Q: What surface of the target does the binder cover?

A: A patch of loops and neighbouring helices on a Tox-REase-5 domain-containing protein from Gordonia bronchialis. The binder is an antibody Fv. All structures here, and all verdicts on whether binding rises, falls or holds, come from computation rather than measurement.

Q: The target sequence is: MIAIGAARFDGRAPDGVLVSTFSGYDPKVTSAGTFTLSWPGTGEMVQRAQTQIRATSDPIRWVFDGKRAADAAVALLRSEGITGIQVVHVPA

The starting design is: VH: EVQLLESGGGLVQPGGSLRLSCAASGFTFSDYEMSWVRQAPGKGLEWVSAIDDDGGYTYYADSVKGRFTISRDNSKNTLYLQMNSLRAEDTAVYYCVKDLDVISVDDDEYTDSWGRGTTVTVSS VL: QSVLTQPPSVSEAPGQRVTIACSGSSSNIGIHSPSWYQQLPGKAPTLLIYYGNKRPSGVSDRFSGSKSGTSASLAISGLQSEDEADYYCAARALKTDAFVFGGGTKVTVL

How are residues named?

A: Numbering is sequential along each chain. Binder residues are marked heavy-chain or light-chain, and unmarked residues are the target's.

Q: Light-chain G30 hydrogen-bonds through its backbone to the target's R54. What is the predicted consequence of G30T for target engagement?

A: Probably much weaker engagement, so the starting design remains the working design. The variant has no reliable placement on the target. This loop may need a backbone shape that glycine allows and branched threonine resists.

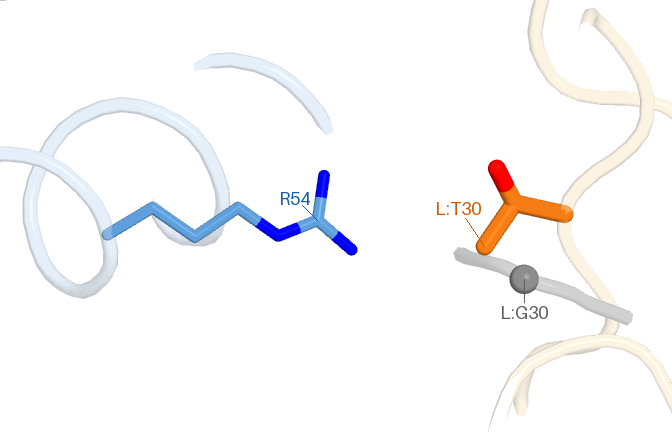
Light-chain G30T overlaid on the earlier pose near R54, with the old side chain gray, the new one orange and target residues blue. Dashes in these pictures mark polar contacts in a single prediction; only those that persist from model to model count as bonds in the text.

Q: Light-chain Y51 rests against S79, and light-chain F99 against L37. Up, down or flat: predicted binding after Y51D/F99P?

A: Sharply down, and the pair is dropped. No convincing complex emerges. Both aromatic rings go and proline constrains the backbone, but the two effects cannot be separated.

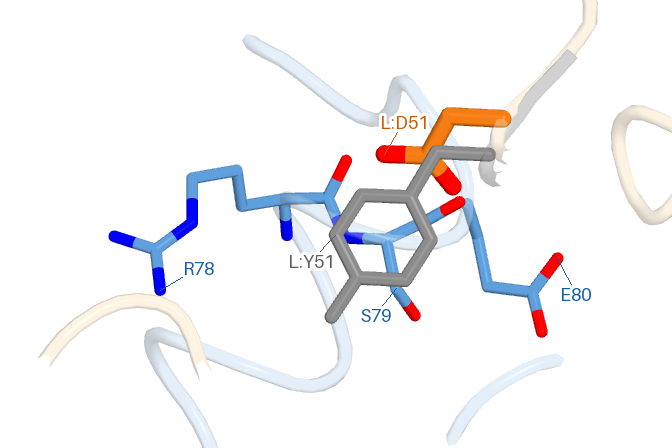
Light-chain Y51D overlaid on the earlier pose near R78, S79 and E80.

Q: Heavy-chain V105 makes a backbone hydrogen bond to R78, and light-chain R92 touches L37. How should V105K/R92A affect complex formation?

A: It is predicted to be favoured, and this becomes the working design. Heavy-chain K105 lies against G33 instead. Light-chain A92 still touches L37, which heavy-chain I103 now reaches as heavy-chain E33 lets go. Removing a bulky charge beside a leucine may help, though neither substitution is tested alone.

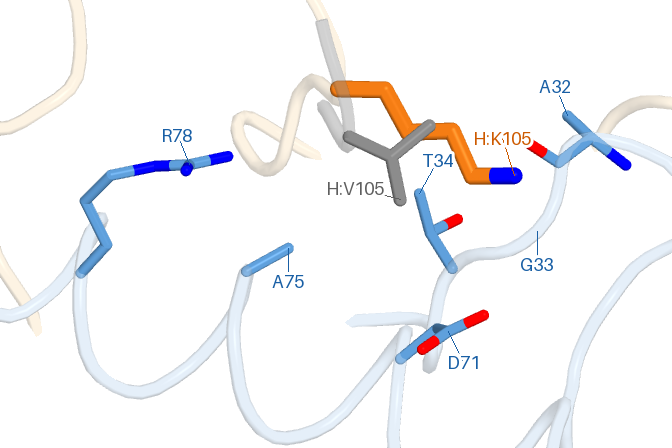
Heavy-chain V105K with target residues including G33, T34 and R78.

Q: Heavy-chain D53 touches T30 and hydrogen-bonds to the backbone and side chain of S31. Is the interaction likely to be reinforced by D53H?

A: No, likely undermined, so the aspartate stays. Histidine keeps the T30 contact but loses the bonds to S31. A compact carboxylate probably accepts hydrogen bonds from this loop more readily than a ring can.

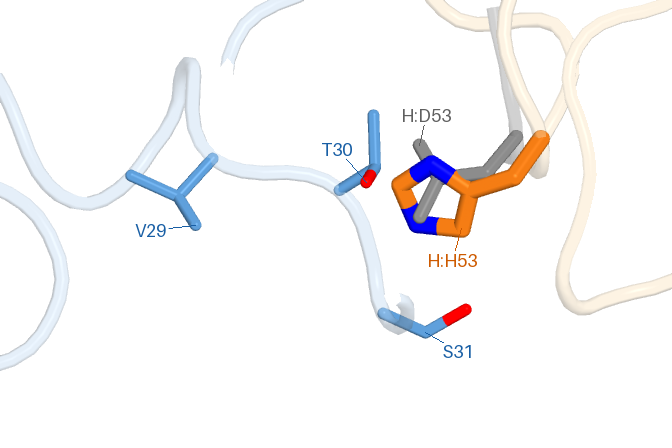
Heavy-chain D53H beside V29, T30 and S31.

Q: Light-chain Y51 still touches S79, while light-chain L94 lies across P40, G43 and E44. What would Y51M/L94E do to engagement?

A: Probably weaken it, and neither is kept. The methionine still meets S79, but the glutamate retains only G43. Lost nonpolar contact and an acid near E44 are plausible costs, although the methionine may contribute.

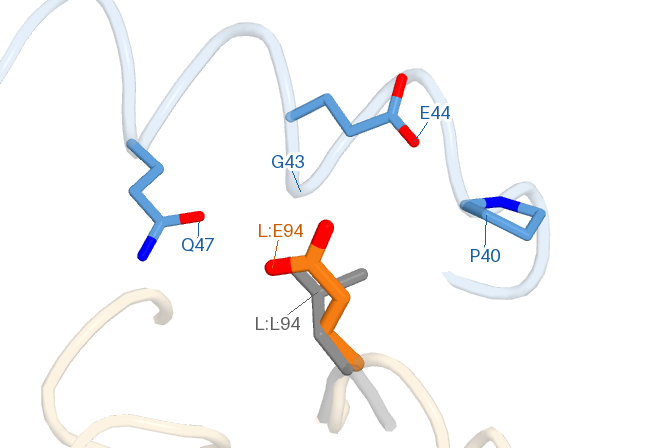
Light-chain L94E with P40, G43, E44 and Q47.

Q: With light-chain Y51 on S79 and light-chain A92 on L37, does predicted binding go up, down or stay flat after Y51N/A92V?

A: Far down, so the working design stands. The asparagine finds no lasting contact, and the valine stays on L37. Across the interface, heavy-chain D31 and heavy-chain Y32 leave S31 and A32. Asparagine may be too short, or valine may nudge the binder aside.

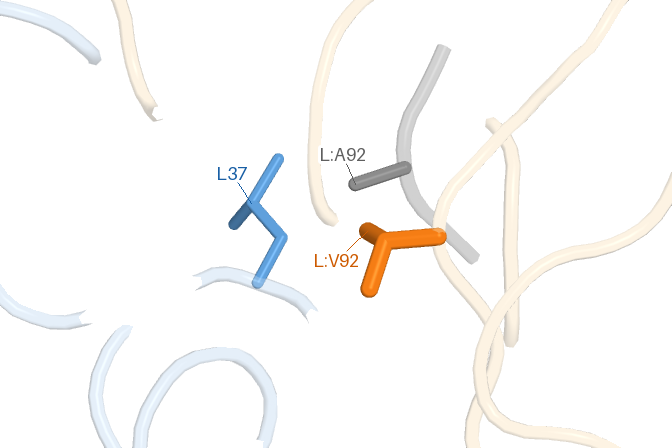
Light-chain A92V next to L37.

Q: Heavy-chain Y59 covers S38 and W39, and heavy-chain I103 contacts T34, L37 and L76. What is the outlook for complex formation with Y59M/I103P?

A: It is predicted to be strongly disfavoured, and both are discarded. The methionine loses W39, and the proline only grazes its surroundings. Proline probably fills this largely hydrophobic site poorly and may bend the loop, but the missing tyrosine could also matter.

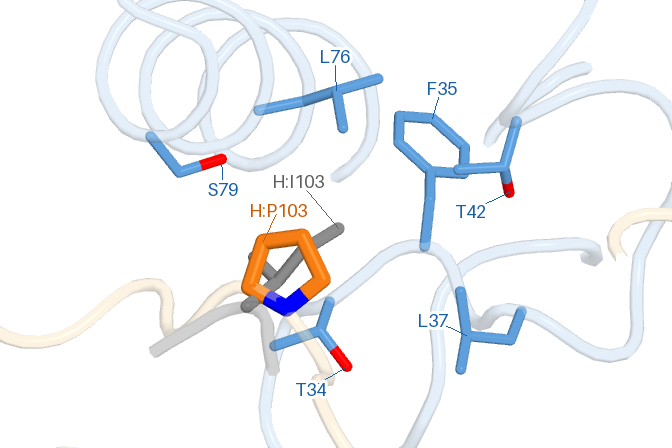
Heavy-chain I103P among target residues including T34, F35, L37 and L76.

Q: Light-chain S33 hydrogen-bonds to the backbone of S79 and, through both its own backbone and side chain, to E80. Is S33D likely to reinforce the interaction?

A: No, likely severely undermined, and serine is retained. The model cannot settle on a binding position. Aspartate presumably fails because it replaces a hydrogen-bond donor with a negative charge facing E80.

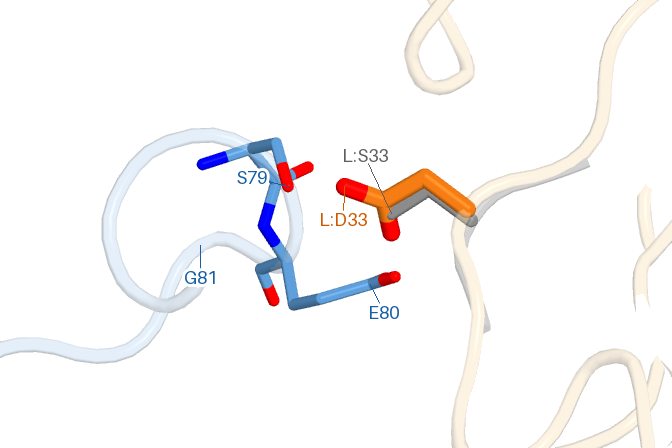
Light-chain S33D overlaid on the earlier pose near S79, E80 and G81.

Q: Heavy-chain D101 touches L37, and light-chain G52 has no regular target contact. What follows for engagement from D101L/G52R?

A: Probably stronger engagement, and both join the working design. The arginine hydrogen-bonds to the backbones of S79 and E80. The leucine only brushes L37, while light-chain F99 gains contact with L37 and S38. Arginine suits the exposed carbonyls at a helix end, and removing an acid beside L37 may help too, so the credit stays with the pair.

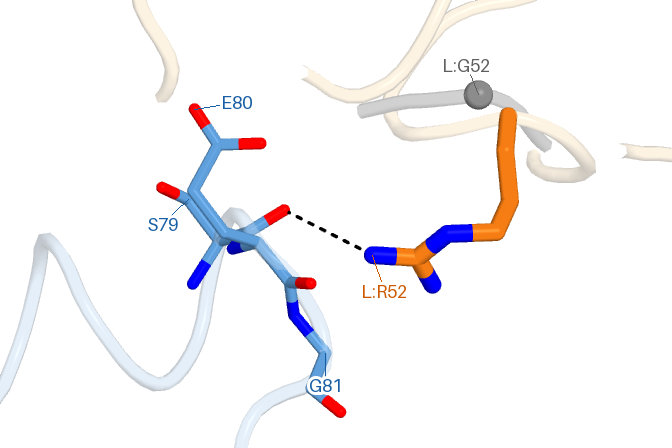
Light-chain G52R with S79, E80 and G81.

Q: Light-chain F99 now sits against L37 and S38. Is predicted binding up, down or flat after F99R?

A: Steeply down, so phenylalanine stays. Arginine hardly reaches L37, and heavy-chain contacts with A32 disappear. A charged group is probably a poor partner for this nonpolar spot.

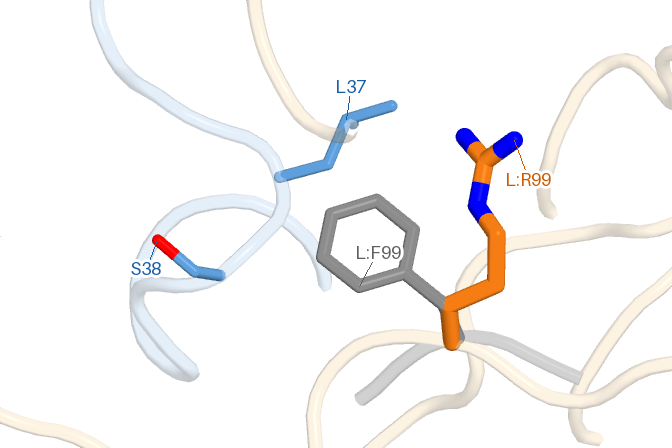
Light-chain F99R beside L37 and S38.

Q: Heavy-chain D53 holds T30 and S31, and light-chain L94 spans P40, G43 and E44. What does D53T/L94N mean for complex formation?

A: It is predicted to be disfavoured, and the pair is set aside. Threonine merely skims S31, while asparagine trades the leucine's packing for a hydrogen bond to Q47. That bond apparently cannot offset what the two positions give up.

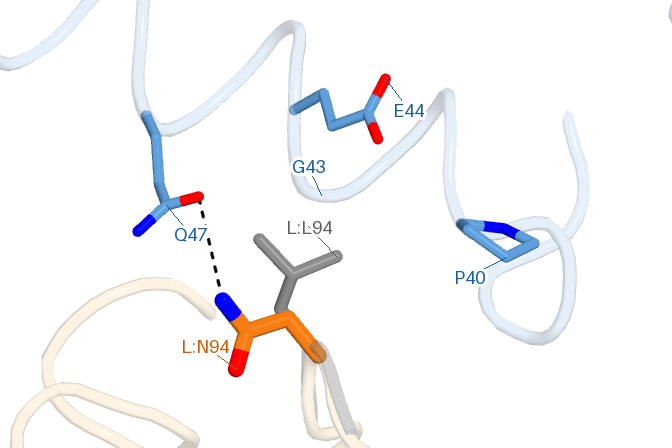
Light-chain L94N with P40, G43, E44 and Q47.

Q: Heavy-chain A50 lightly touches S38, and heavy-chain K105 rests on G33. Would A50V/K105R reinforce the interaction?

A: No, it is likely undermined, and the working design is unchanged. Valine presses on S38 and arginine adds T34, but contacts with A32 and K28 are lost elsewhere. The larger side chains may shift the fit, though the contacts do not show which is responsible.

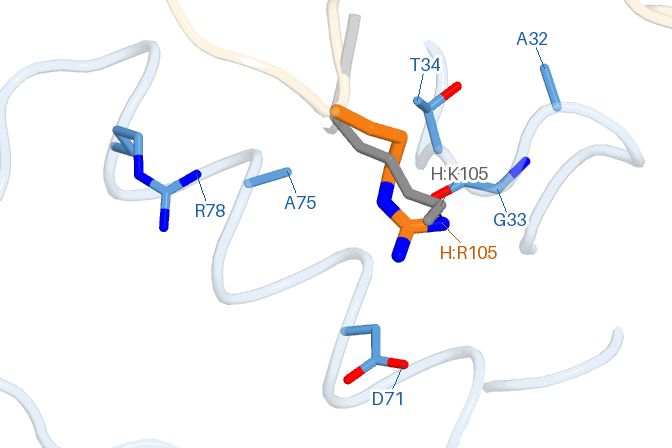
Heavy-chain K105R with target residues including A32, G33 and T34.

Q: Light-chain Y51 continues to lie against S79. What is the expected effect of Y51E on engagement?

A: Probably stronger engagement, and this step is carried forward. Glutamate keeps the S79 contact and forms a salt bridge with R78, to which heavy-chain S104 now hydrogen-bonds. These gains seem to outweigh light-chain R52 losing its bond to E80 and the positive light-chain K54 coming near R78. Glutamate plausibly offers the right charge and reach. The earlier aspartate came with a proline substitution, so it is no clean comparison.

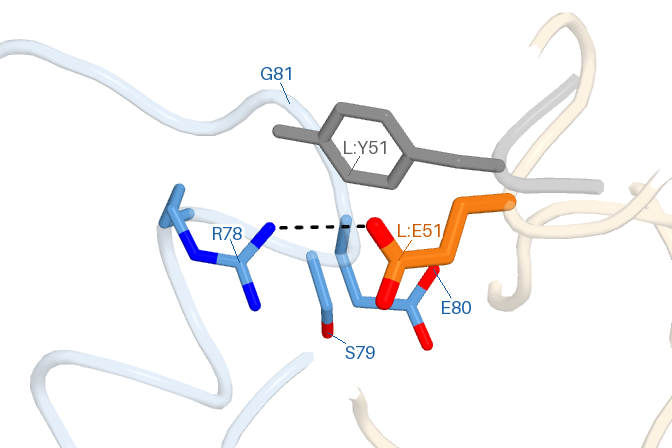
Light-chain Y51E with R78, S79, E80 and G81.

Q: Heavy-chain I103 now nestles among T34, F35, L37, A75 and L76. Up, down or flat for predicted binding after I103V?

A: About flat, and isoleucine stays. Valine loses F35 but keeps the rest, suggesting that a slightly smaller branched hydrophobe is enough.

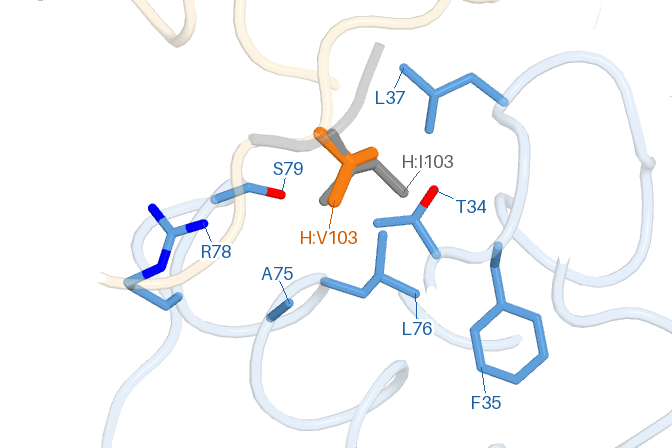
Heavy-chain I103V among target residues including T34, F35, L37, A75 and L76.

Q: Light-chain I31 touches V46 and makes a backbone hydrogen bond to Q50, while light-chain S33 bonds to S79 and E80. How does complex formation fare with I31Y/S33D?

A: It is predicted to be heavily disfavoured, and neither is adopted. No dependable arrangement appears. The aspartate alone had a similar effect earlier, so this step says little about the tyrosine.

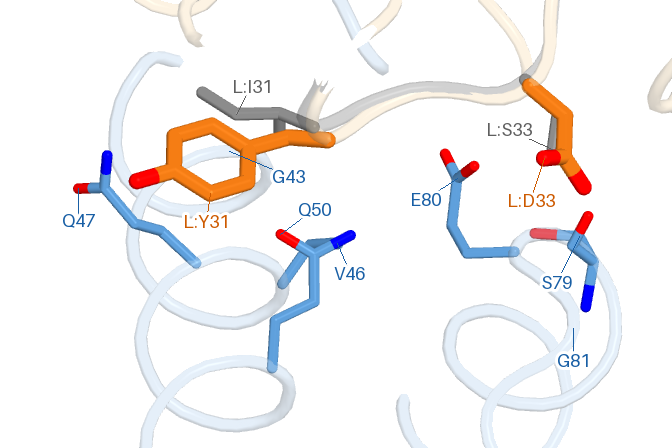
Light-chain I31Y/S33D overlaid on the earlier pose near target residues including V46, Q50, S79 and E80.

Q: Heavy-chain D31 touches S31 and shares a backbone hydrogen bond with A32, and light-chain F99 contacts L37 and S38. Is D31I/F99L likely to reinforce the interaction?

A: No, likely left much as it is, so the working design is kept. Isoleucine preserves the aspartate's contacts, as fits a bond made between backbones. Leucine touches L37 and S38 only lightly, yet seems tolerable, perhaps because it is still nonpolar.

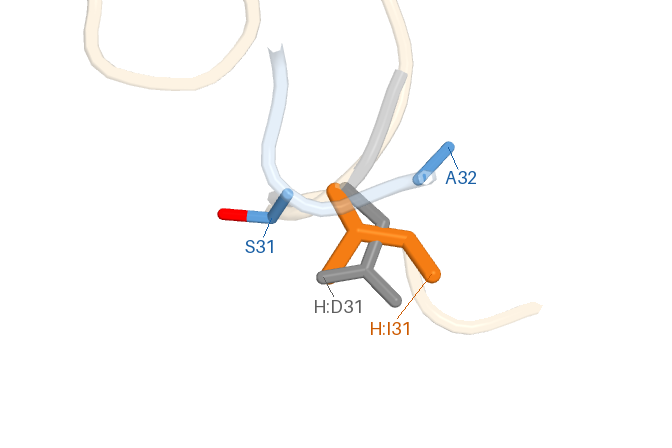
Heavy-chain D31I beside S31 and A32.

Q: Which design comes out best overall?

A: The one carrying heavy-chain D101L/V105K and light-chain Y51E/G52R/R92A. It is predicted to bind far better than the start, with a confidently modelled interface.

Its sequence is: VH: EVQLLESGGGLVQPGGSLRLSCAASGFTFSDYEMSWVRQAPGKGLEWVSAIDDDGGYTYYADSVKGRFTISRDNSKNTLYLQMNSLRAEDTAVYYCVKDLLVISKDDDEYTDSWGRGTTVTVSS VL: QSVLTQPPSVSEAPGQRVTIACSGSSSNIGIHSPSWYQQLPGKAPTLLIYERNKRPSGVSDRFSGSKSGTSASLAISGLQSEDEADYYCAAAALKTDAFVFGGGTKVTVL

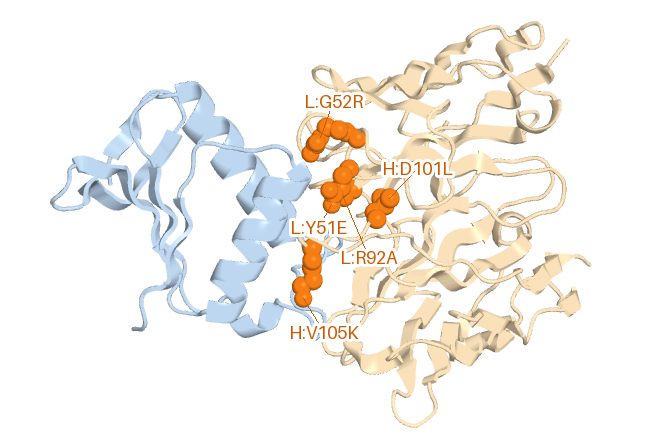
The final complex, with the target pale blue, the binder pale orange and side chains that differ from the start as orange spheres.

Q: What does this target want from a binder?

A: The predictions favour nonpolar side chains around L37: isoleucine or valine at heavy-chain 103, and phenylalanine or perhaps leucine at light-chain 99. At the helix end from R78 to E80, they favour matched polar partners: glutamate at light-chain 51 for R78, and serine at light-chain 33 donating hydrogen bonds. They also favour keeping light-chain G30 and the bonds from heavy-chain D53 to S31.

Evidence from paired substitutions is less direct. It supports light-chain R52 by the S79 backbone, light-chain A92 and heavy-chain L101 near L37, heavy-chain K105 by T34, light-chain L94 over P40 and heavy-chain Y59 against W39.

The clearest things to avoid are an acid facing E80 from light-chain 33, arginine at light-chain 99, threonine at light-chain 30 and histidine at heavy-chain 53. Proline in the loops that meet L37 also looks risky, though it only appears in pairs.